Shaping a nanobody against UPF0235 protein DCG48_13125

Our target is UPF0235 protein DCG48_13125, from Alphaproteobacteria, with this sequence: MAGPFAPTAGGLSVRLRLTPGGRANRIEGVIPDADGGRVLKAQVTAAPEKGKANQALVKMLAKEWGIAKSGIEVVQGQTARNKTLLIRGDGAALAEAMTNWCKTKGWSFND

Our binder, a nanobody numbered sequentially along its chain, starts out as: DVQLQASGGGSVQAGGSLRLSCVASQNLFNFNHMGWYRQVPGSQRERVALIMKKNAAYAGSVEGRFTISRDNAKNSIYLQMNNLKPEDSAVYYCRAQFSSDYWGQGTQVTVSS

Modelled complex:
């Protein structure tokens, strides 16, 4: 099964499912999605309207990954729960770092 | 306008250790990632290690021997190189990447057998 991370020419593509209006800002793990692939699951407390949930999501991920917020862009699903993000940079190197990050969390996606 | 200042290279016997440092002219959170690359004459630069916050990736040839780390307060990343081998001899460069690539000047590492 394809994991949530895919190298691209512009960086690393990240598939994610976001729950707005939740009880906490947290990244919950890796889950299957409807197309047979895998996505990161996250929630934020911010409401879904006017991009507030997306802004909270990017802020949380930037802090977790220790990178600039402006280096993370929502490129698909701006108004949907299923989103694709782009992390700008060296996509292959970022994919390796993100795989290691998932291992430190105990999350698996390449079975 | 980003400047990266790399240091800590030198000569060491095989089995020895060195610690490279790279100081950035701005907050490390302004970059998507930073890393160390190395180059021998006549070859392309190869990635040695990459770091975001604590998440790192390593070339297979150095995994278990090299450790990349960062100190946000000092705007610095480091490469601790243990159990050095002659094939680790190269010029080492630090890199910071965001919308553009920023490279430090190289620091020579020479490992004699």
């Amino acid at each position: 099964m394809a994991g949530p991370f895919a190298p691209t020419a512009g960086g690393l593509s990240v598939r994610l499912r976001l729950t707005p209006g939740g009880r906490a800002n947290r990244i919950e793990g890796v889950i299957p999605d409807a197309d047979g692939g895998r996505v990161l699951k996250a929630q934020v407390t911010a409401a879904p309207e006017k991009g507030k949930a997306n802004q909270a999501l990017v802020k949380m991920l930037a802090k977790e990954w220790g990178i600039a917020k402006s280096g993370i862009e929502v490129v698909q699903g701006q108004t949907a729960r299923n989103k694709t993000l782009l992390i700008r940079g060296d996509g292959a190197a970022l994919a390796e770092a993100m795989t290691n990050w998932c291992k430190t969390k105990g999350w698996s996606f390449n079975d | 306008d980003v400047q990266l200042q790399a240091s800590g290279g030198g000569s060491v016997q095989a089995g020895g250790s060195l610690r490279l440092s790279c100081v950035a002219s701005q907050n490390l959170f302004n970059f998507n990632h930073m890393g160390w690359y190395r180059q021998v004459p006549g070859s392309q630069r190869e990635r040695v290690a990459l770091i975001m916050k604590k998440n790192a990736a390593y070339a297979g040839s150095v995994e278990g021997r090299f450790t990349i780390s960062r100190d946000n307060a000092k705007n610095s990343i480091y490469l601790q190189m243990n159990n050095l081998k002659p094939e680790d001899s190269a010029v080492y460069y630090c890199r910071a990447q965001f919308s553009s690539d920023y490279w430090g000047q190289g620091t020579q590492v020479t490992v004699s057998s």

Every structure and binding outcome we discuss comes from a computed prediction, with nothing measured.

We begin with four replacements in the binder, N32F+A57I+Q97K+F98W, and the predicted outcome for binding is a decline. Beforehand, binder N32 in CDR1 hydrogen bonds to the backbone of target R88, while A57, Q97 and F98 rest against the target's E96, G89 and A68, respectively. The variant cannot be placed reliably on the target, so we cannot assign blame. The starting sequence remains our working design.

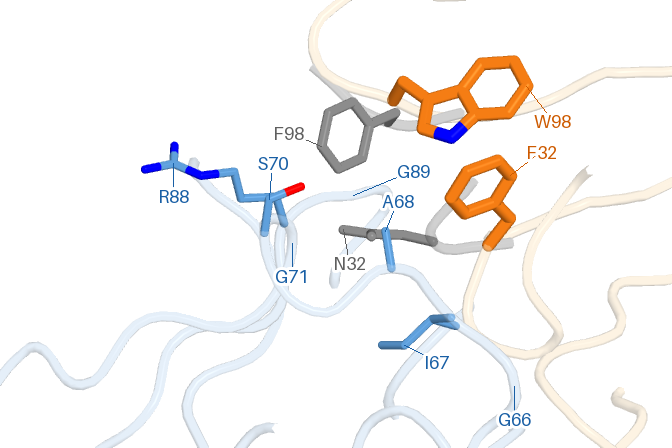
N32F and F98W laid onto the earlier pose near target A68, S70, G71 and R88, with old side chains gray, new ones orange and target residues blue. In every panel, a dashed line is a polar contact in that particular model; the text goes by what most predictions agree on, which may be fewer bonds.

K53G, in CDR2, appears to improve predicted binding. The lysine lay against target W65 and G66, with hydrogen bonds to the backbones of target K63 and W65. Glycine only grazes W65 and G66, so the contacts do not explain the gain. Perhaps its freer backbone relieves strain in the loop. We carry K53G forward.

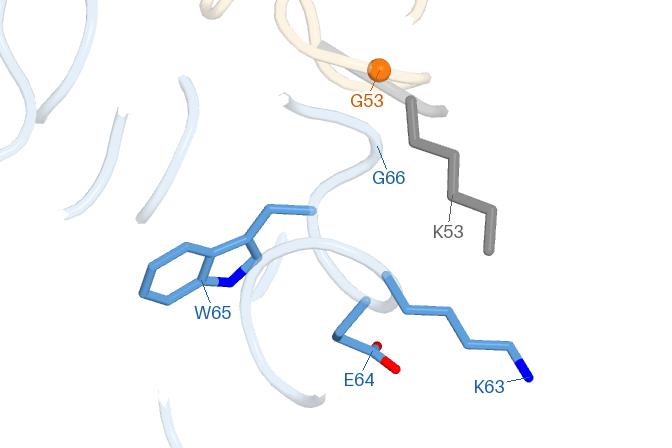
K53G beside target K63, E64, W65 and G66.

Next is the S99R variant, and the computed verdict is inconsequential. Neither serine nor arginine at this CDR3 position keeps a lasting contact with the target, so the added charge presumably has nothing to act on. We stay with serine.

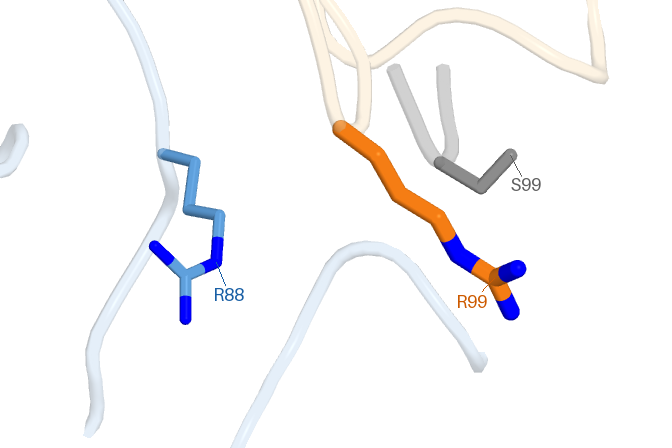
S99R with target R88.

For N32R, predicted binding is much lower. In the working design, this asparagine lightly touches target I67, A68, G71, I87 and R88. With arginine, no dependable bound arrangement emerges. A long, charged side chain may be hard to fit among those neighbours, especially near another arginine. We set it aside.

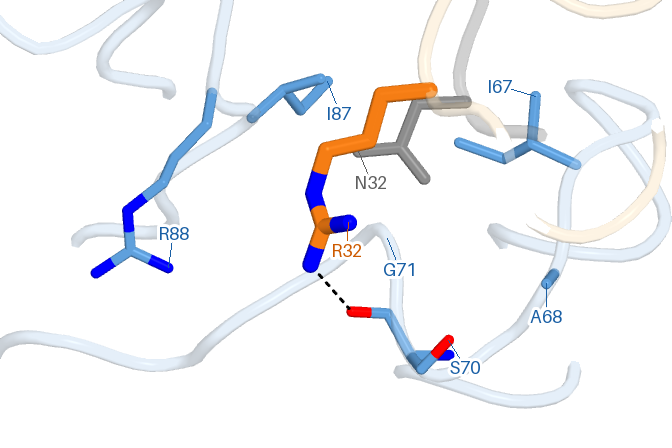
N32R among target I67, A68, G71, I87 and R88.

Here is the call for A56I: modelled binding is flat. This CDR2 residue hydrogen bonds to target N100 through its backbone, which isoleucine does too, probably explaining the tolerance. Next door, binder N55 shifts its packing from target A97 to M98. We keep alanine.

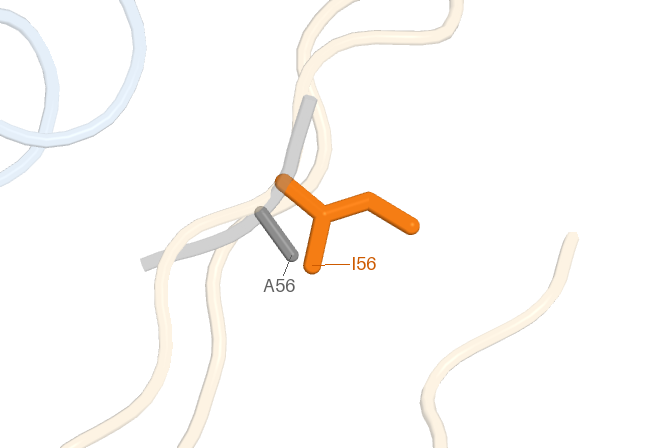
A56I, with no target residue close enough to draw.

Now we make the replacement G53V, and the expected outcome is a steep decline. Glycine sat lightly against target W65 and G66, whereas the valine variant finds no convincing placement. Valine branches right beside the backbone and may restrict a loop shape that these surroundings require. Glycine stays.

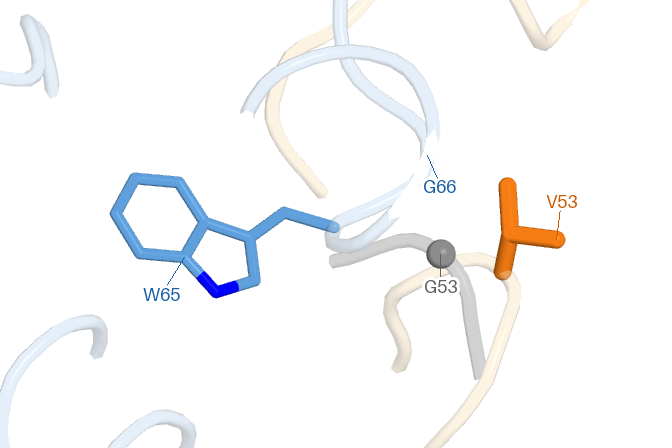
G53V next to target W65 and G66.

M52I appears to impair predicted binding severely. In CDR2, the methionine nestles against target W65, I67 and M98, a hydrophobic patch, and with isoleucine the bound position becomes uncertain. Both side chains are nonpolar, so the likely issue is shape: methionine is longer, unbranched and more adaptable. We retain it.

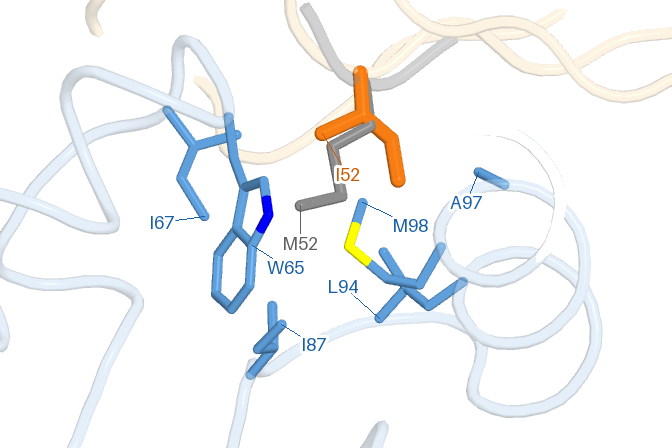
M52I amid target W65, I67, L94 and M98.

We evaluate the Y58F variant, and the predicted effect is negligible. Tyrosine and phenylalanine both just brush target E96 from CDR2, suggesting that the hydroxyl contributes little here. The working design is unchanged.

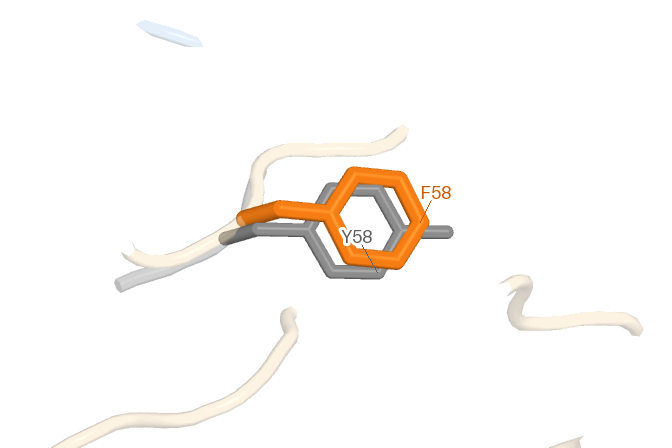
Y58F, with no target residue near enough to appear.

For F29S+N30D+F98G+S99R, computed binding is higher. In CDR1, binder F29 only skimmed target I67 and A68 in the working design, while serine makes a backbone-to-backbone hydrogen bond with A68. Position 30 touches A68 lightly either way. In CDR3, glycine gives up a faint contact with target R88, and R99 just reaches target S70. Shedding two bulky rings may let the loops settle, but no single replacement can take the credit. All four go forward.

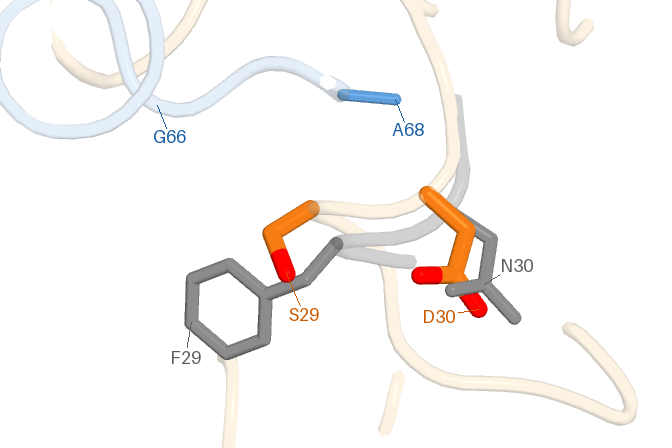
F29S and N30D near target G66 and A68.

The call for A56P is that predicted binding is flat. Proline preserves the backbone hydrogen bond to target N100; since it has no amide hydrogen, the carbonyl is presumably responsible. Binder Y37 gains a hydrogen bond to target D90, and binder R47 a salt bridge to target E96, yet these bring no clear benefit. We leave proline behind.

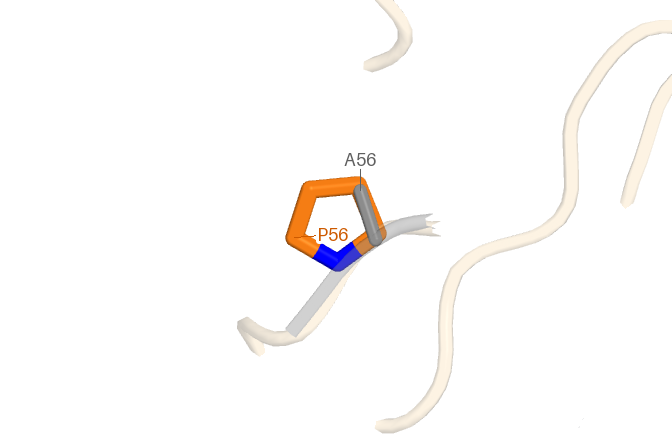
A56P, with no target residue within drawing distance.

We turn to H33N in CDR1, and the modelled outcome is a large decline. Histidine presses against target G89 and L94 and hydrogen bonds to the backbone of D90. Asparagine keeps only the L94 contact. The ring seems to supply both packing surface and a well-placed polar atom, which the smaller amide cannot match. Histidine remains.

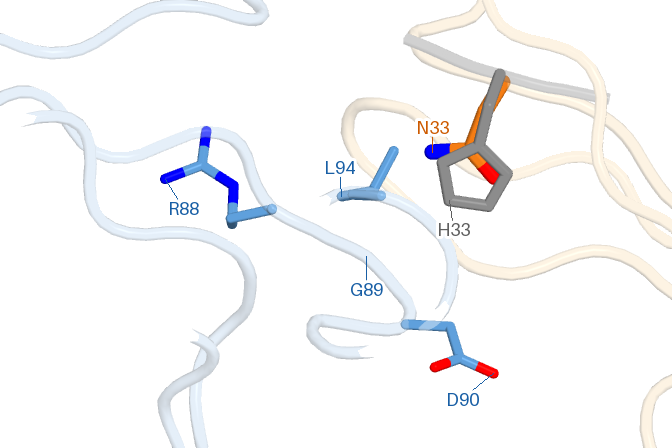
H33N beside target R88, G89, D90 and L94.

N32R+M52F+Y58Q+R99Q appears to weaken predicted binding greatly. Binder R32 leans on target R88 without asparagine's hydrogen bond, and F52 gains target I87 but loses W65. Positions 58 and 99 make faint contacts at most. Elsewhere, the backbone bonds from binder S29 to target A68 and from binder G53 to target W65 disappear, with binder K54 taking over the latter. The bulkier residues may displace both loops, and N32R was already damaging alone. We adopt none of these.

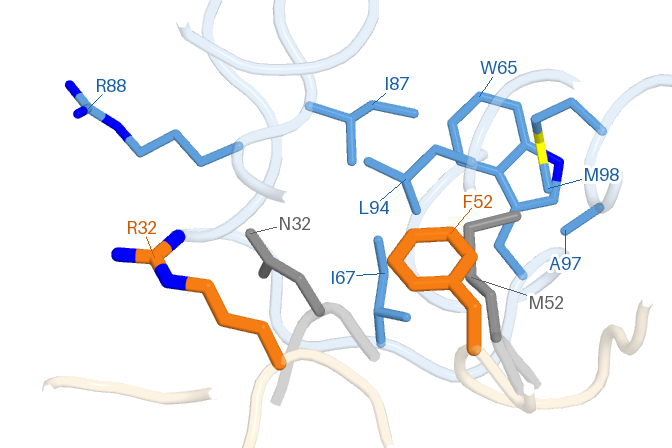
M52F and N32R among target W65, I67, I87, R88, L94 and M98.

On the N32V variant, the computed verdict is beneficial. Valine gives up asparagine's hydrogen bond to the target R88 backbone and only grazes I67, G71, I87 and R88. But look at the rest of the binder: F31 gains a backbone bond with target A68, Y37 a hydrogen bond to target D90, and Q97 packing against target R88. A compact nonpolar residue near two isoleucines may help its neighbours seat themselves. N32V joins the working design.

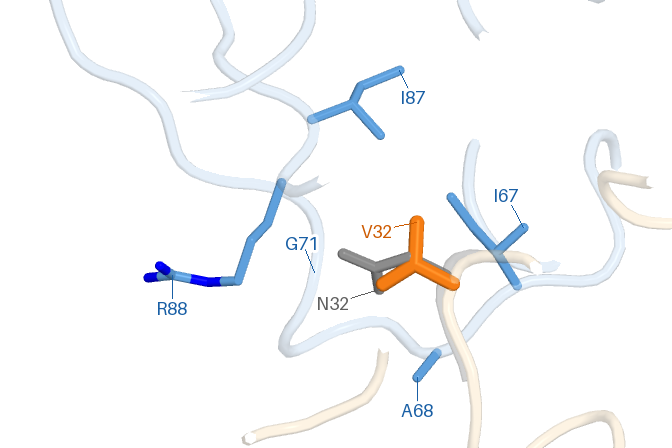
N32V surrounded by target I67, A68, G71, I87 and R88.

For L28V+S29D+K54D+G98T, expected binding is lower. Binder positions 28 and 54 have no persistent target contact before or after, and position 98 stays in slight touch with target R88. The visible loss is the backbone bond from position 29 to target A68. That may contribute, as may the added negative charge, but we cannot separate them. We discard the set.

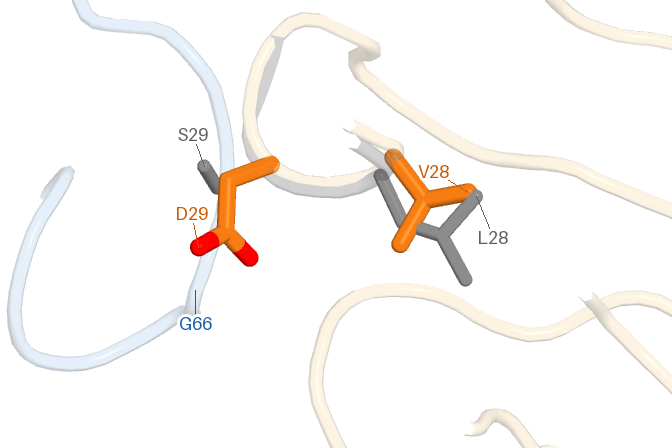
S29D and L28V with target G66.

Here is the call for S29N+F31L+L50E+Q97V: predicted binding is down. Binder positions 29 and 31 keep their backbone bonds to target A68, and position 50 still meets target A93, while V97 loosens the packing against target R88 and G89. That loosening, or a glutamate brought toward a surface bearing D90 and E96, could be the cost. The working design stands.

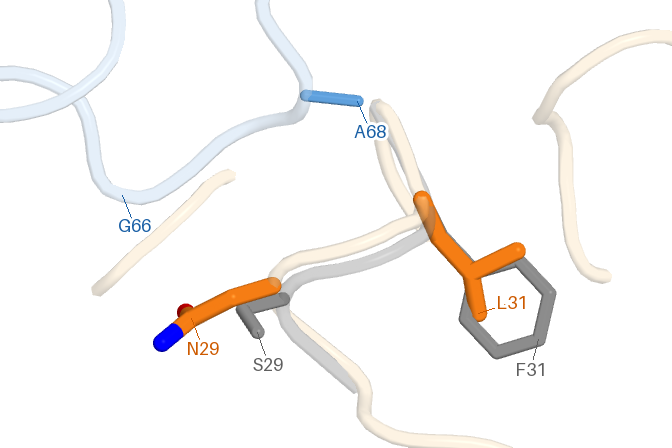
S29N and F31L near target G66 and A68.

We make the single replacement L50M, and the predicted outcome is essentially no change. Leucine in CDR2 rests on target A93, and methionine reaches L94 as well. Either nonpolar side chain seems adequate, and the extra contact buys nothing evident. We keep leucine.

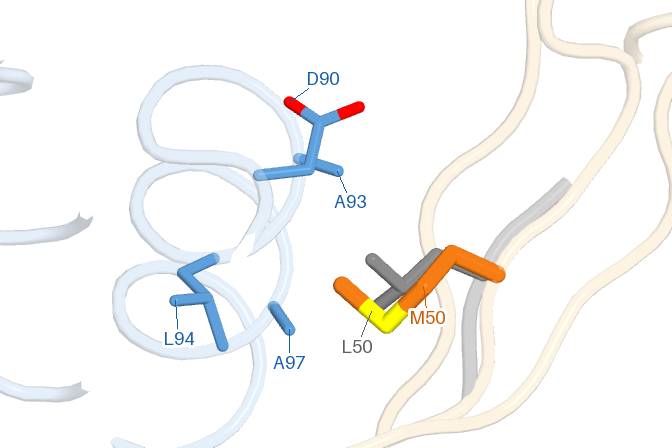
L50M beside target D90, A93, L94 and A97.

S29D+M52A+G53V+A57L appears to have little effect on computed binding. Binder A52 largely withdraws from the hydrophobic patch, while V53 now lies against target W65, A97, M98 and W101, and L57 adds contact with A97. The backbone bonds from binder positions 29, 53 and 56 are lost. Recall that G53V alone was very damaging. Shrinking position 52 plausibly lets valine take over some of its job, although the pair is not tested by itself. We do not carry this variant forward.

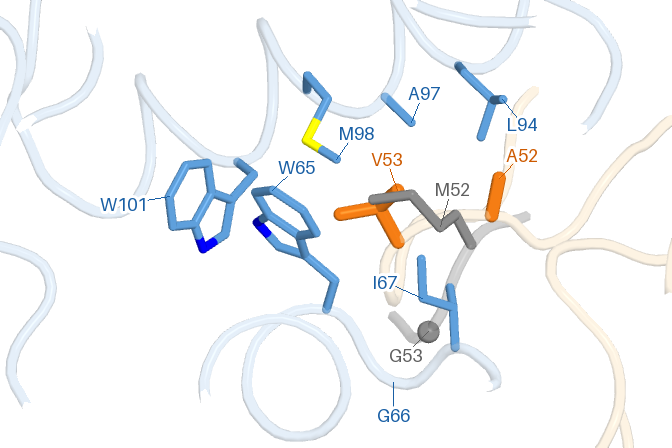
G53V and M52A against target W65, L94, A97, M98 and W101.

For S29N+V32A+G53L+A56L, modelled binding is far lower. In the working design, binder S29, G53 and A56 use their backbones to bond with target A68, W65 and N100, and V32 makes light contacts. The variant has no trustworthy placement to compare. Leucine might crowd the loop while M52 is still present, but that is conjecture. We drop all four.

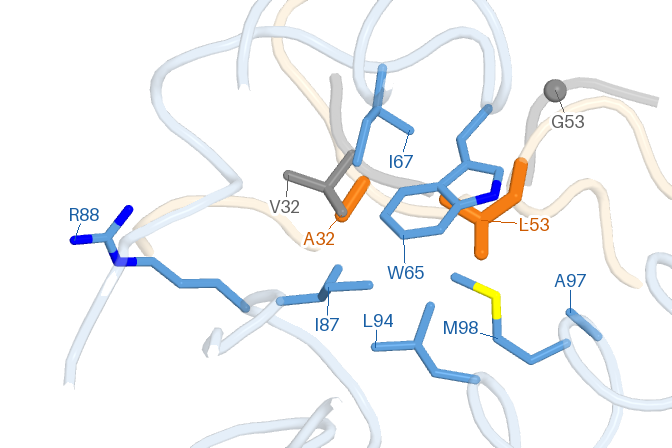
G53L and V32A with target W65, I67, I87, R88 and M98.

The call for F31K is that predicted binding is sharply down. The backbone bond to target A68 survives, so the direct contact does not explain it. Farther away, binder A57 loses its packing against target A93, and binder Q97 against target R88. The phenylalanine may support the shape of CDR1 and thereby the seating of the whole binder. We keep it.

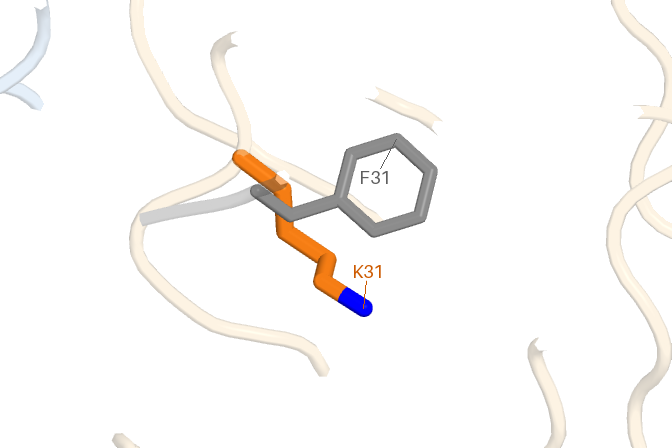
F31K, with no target residue close enough to show.

That leaves F29S+N30D+N32V+K53G+F98G+S99R as our best design, predicted to bind far better than the start, with moderate confidence in its interface. Its sequence is: DVQLQASGGGSVQAGGSLRLSCVASQNLSDFVHMGWYRQVPGSQRERVALIMGKNAAYAGSVEGRFTISRDNAKNSIYLQMNNLKPEDSAVYYCRAQGRSDYWGQGTQVTVSS

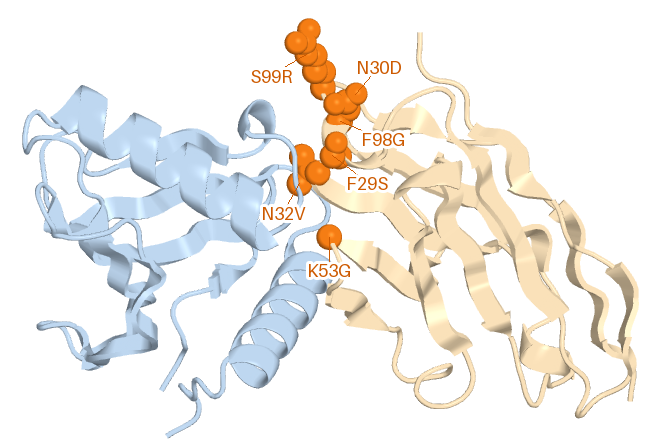
The whole final complex, with the target pale blue, the binder pale orange and side chains that differ from the start as orange spheres.

So what does this target want? The predictions favor nonpolar cover for its W65, I67, L94 and M98, supplied by a flexible methionine at binder position 52 with glycine beside it. They favor histidine at binder position 33, against target G89, D90 and L94, a compact valine at 32, and phenylalanine over lysine at 31. Around these, binder Y37 bonds to target D90, Q97 lies along target R88 and G89, and R47, L50, N55 and A57 line the target helix from A93 to W101.

Much of the remaining modelled interface uses the binder's backbone: positions 29 and 31 bond to target A68, 53 to W65, and 56 to N100. Position 56 accepts alanine, isoleucine or proline, while small residues at 29 and 98 are supported only as part of a combined change.

The predictions argue against arginine at binder position 32, asparagine at 33, isoleucine at 52, and valine at 53 while M52 remains. More tentatively, they discourage acidic residues at 50 and 54, which appear only in combinations. Above all, they favor side chains that fill the hydrophobic patch while leaving the loops room to lay their backbones against the target.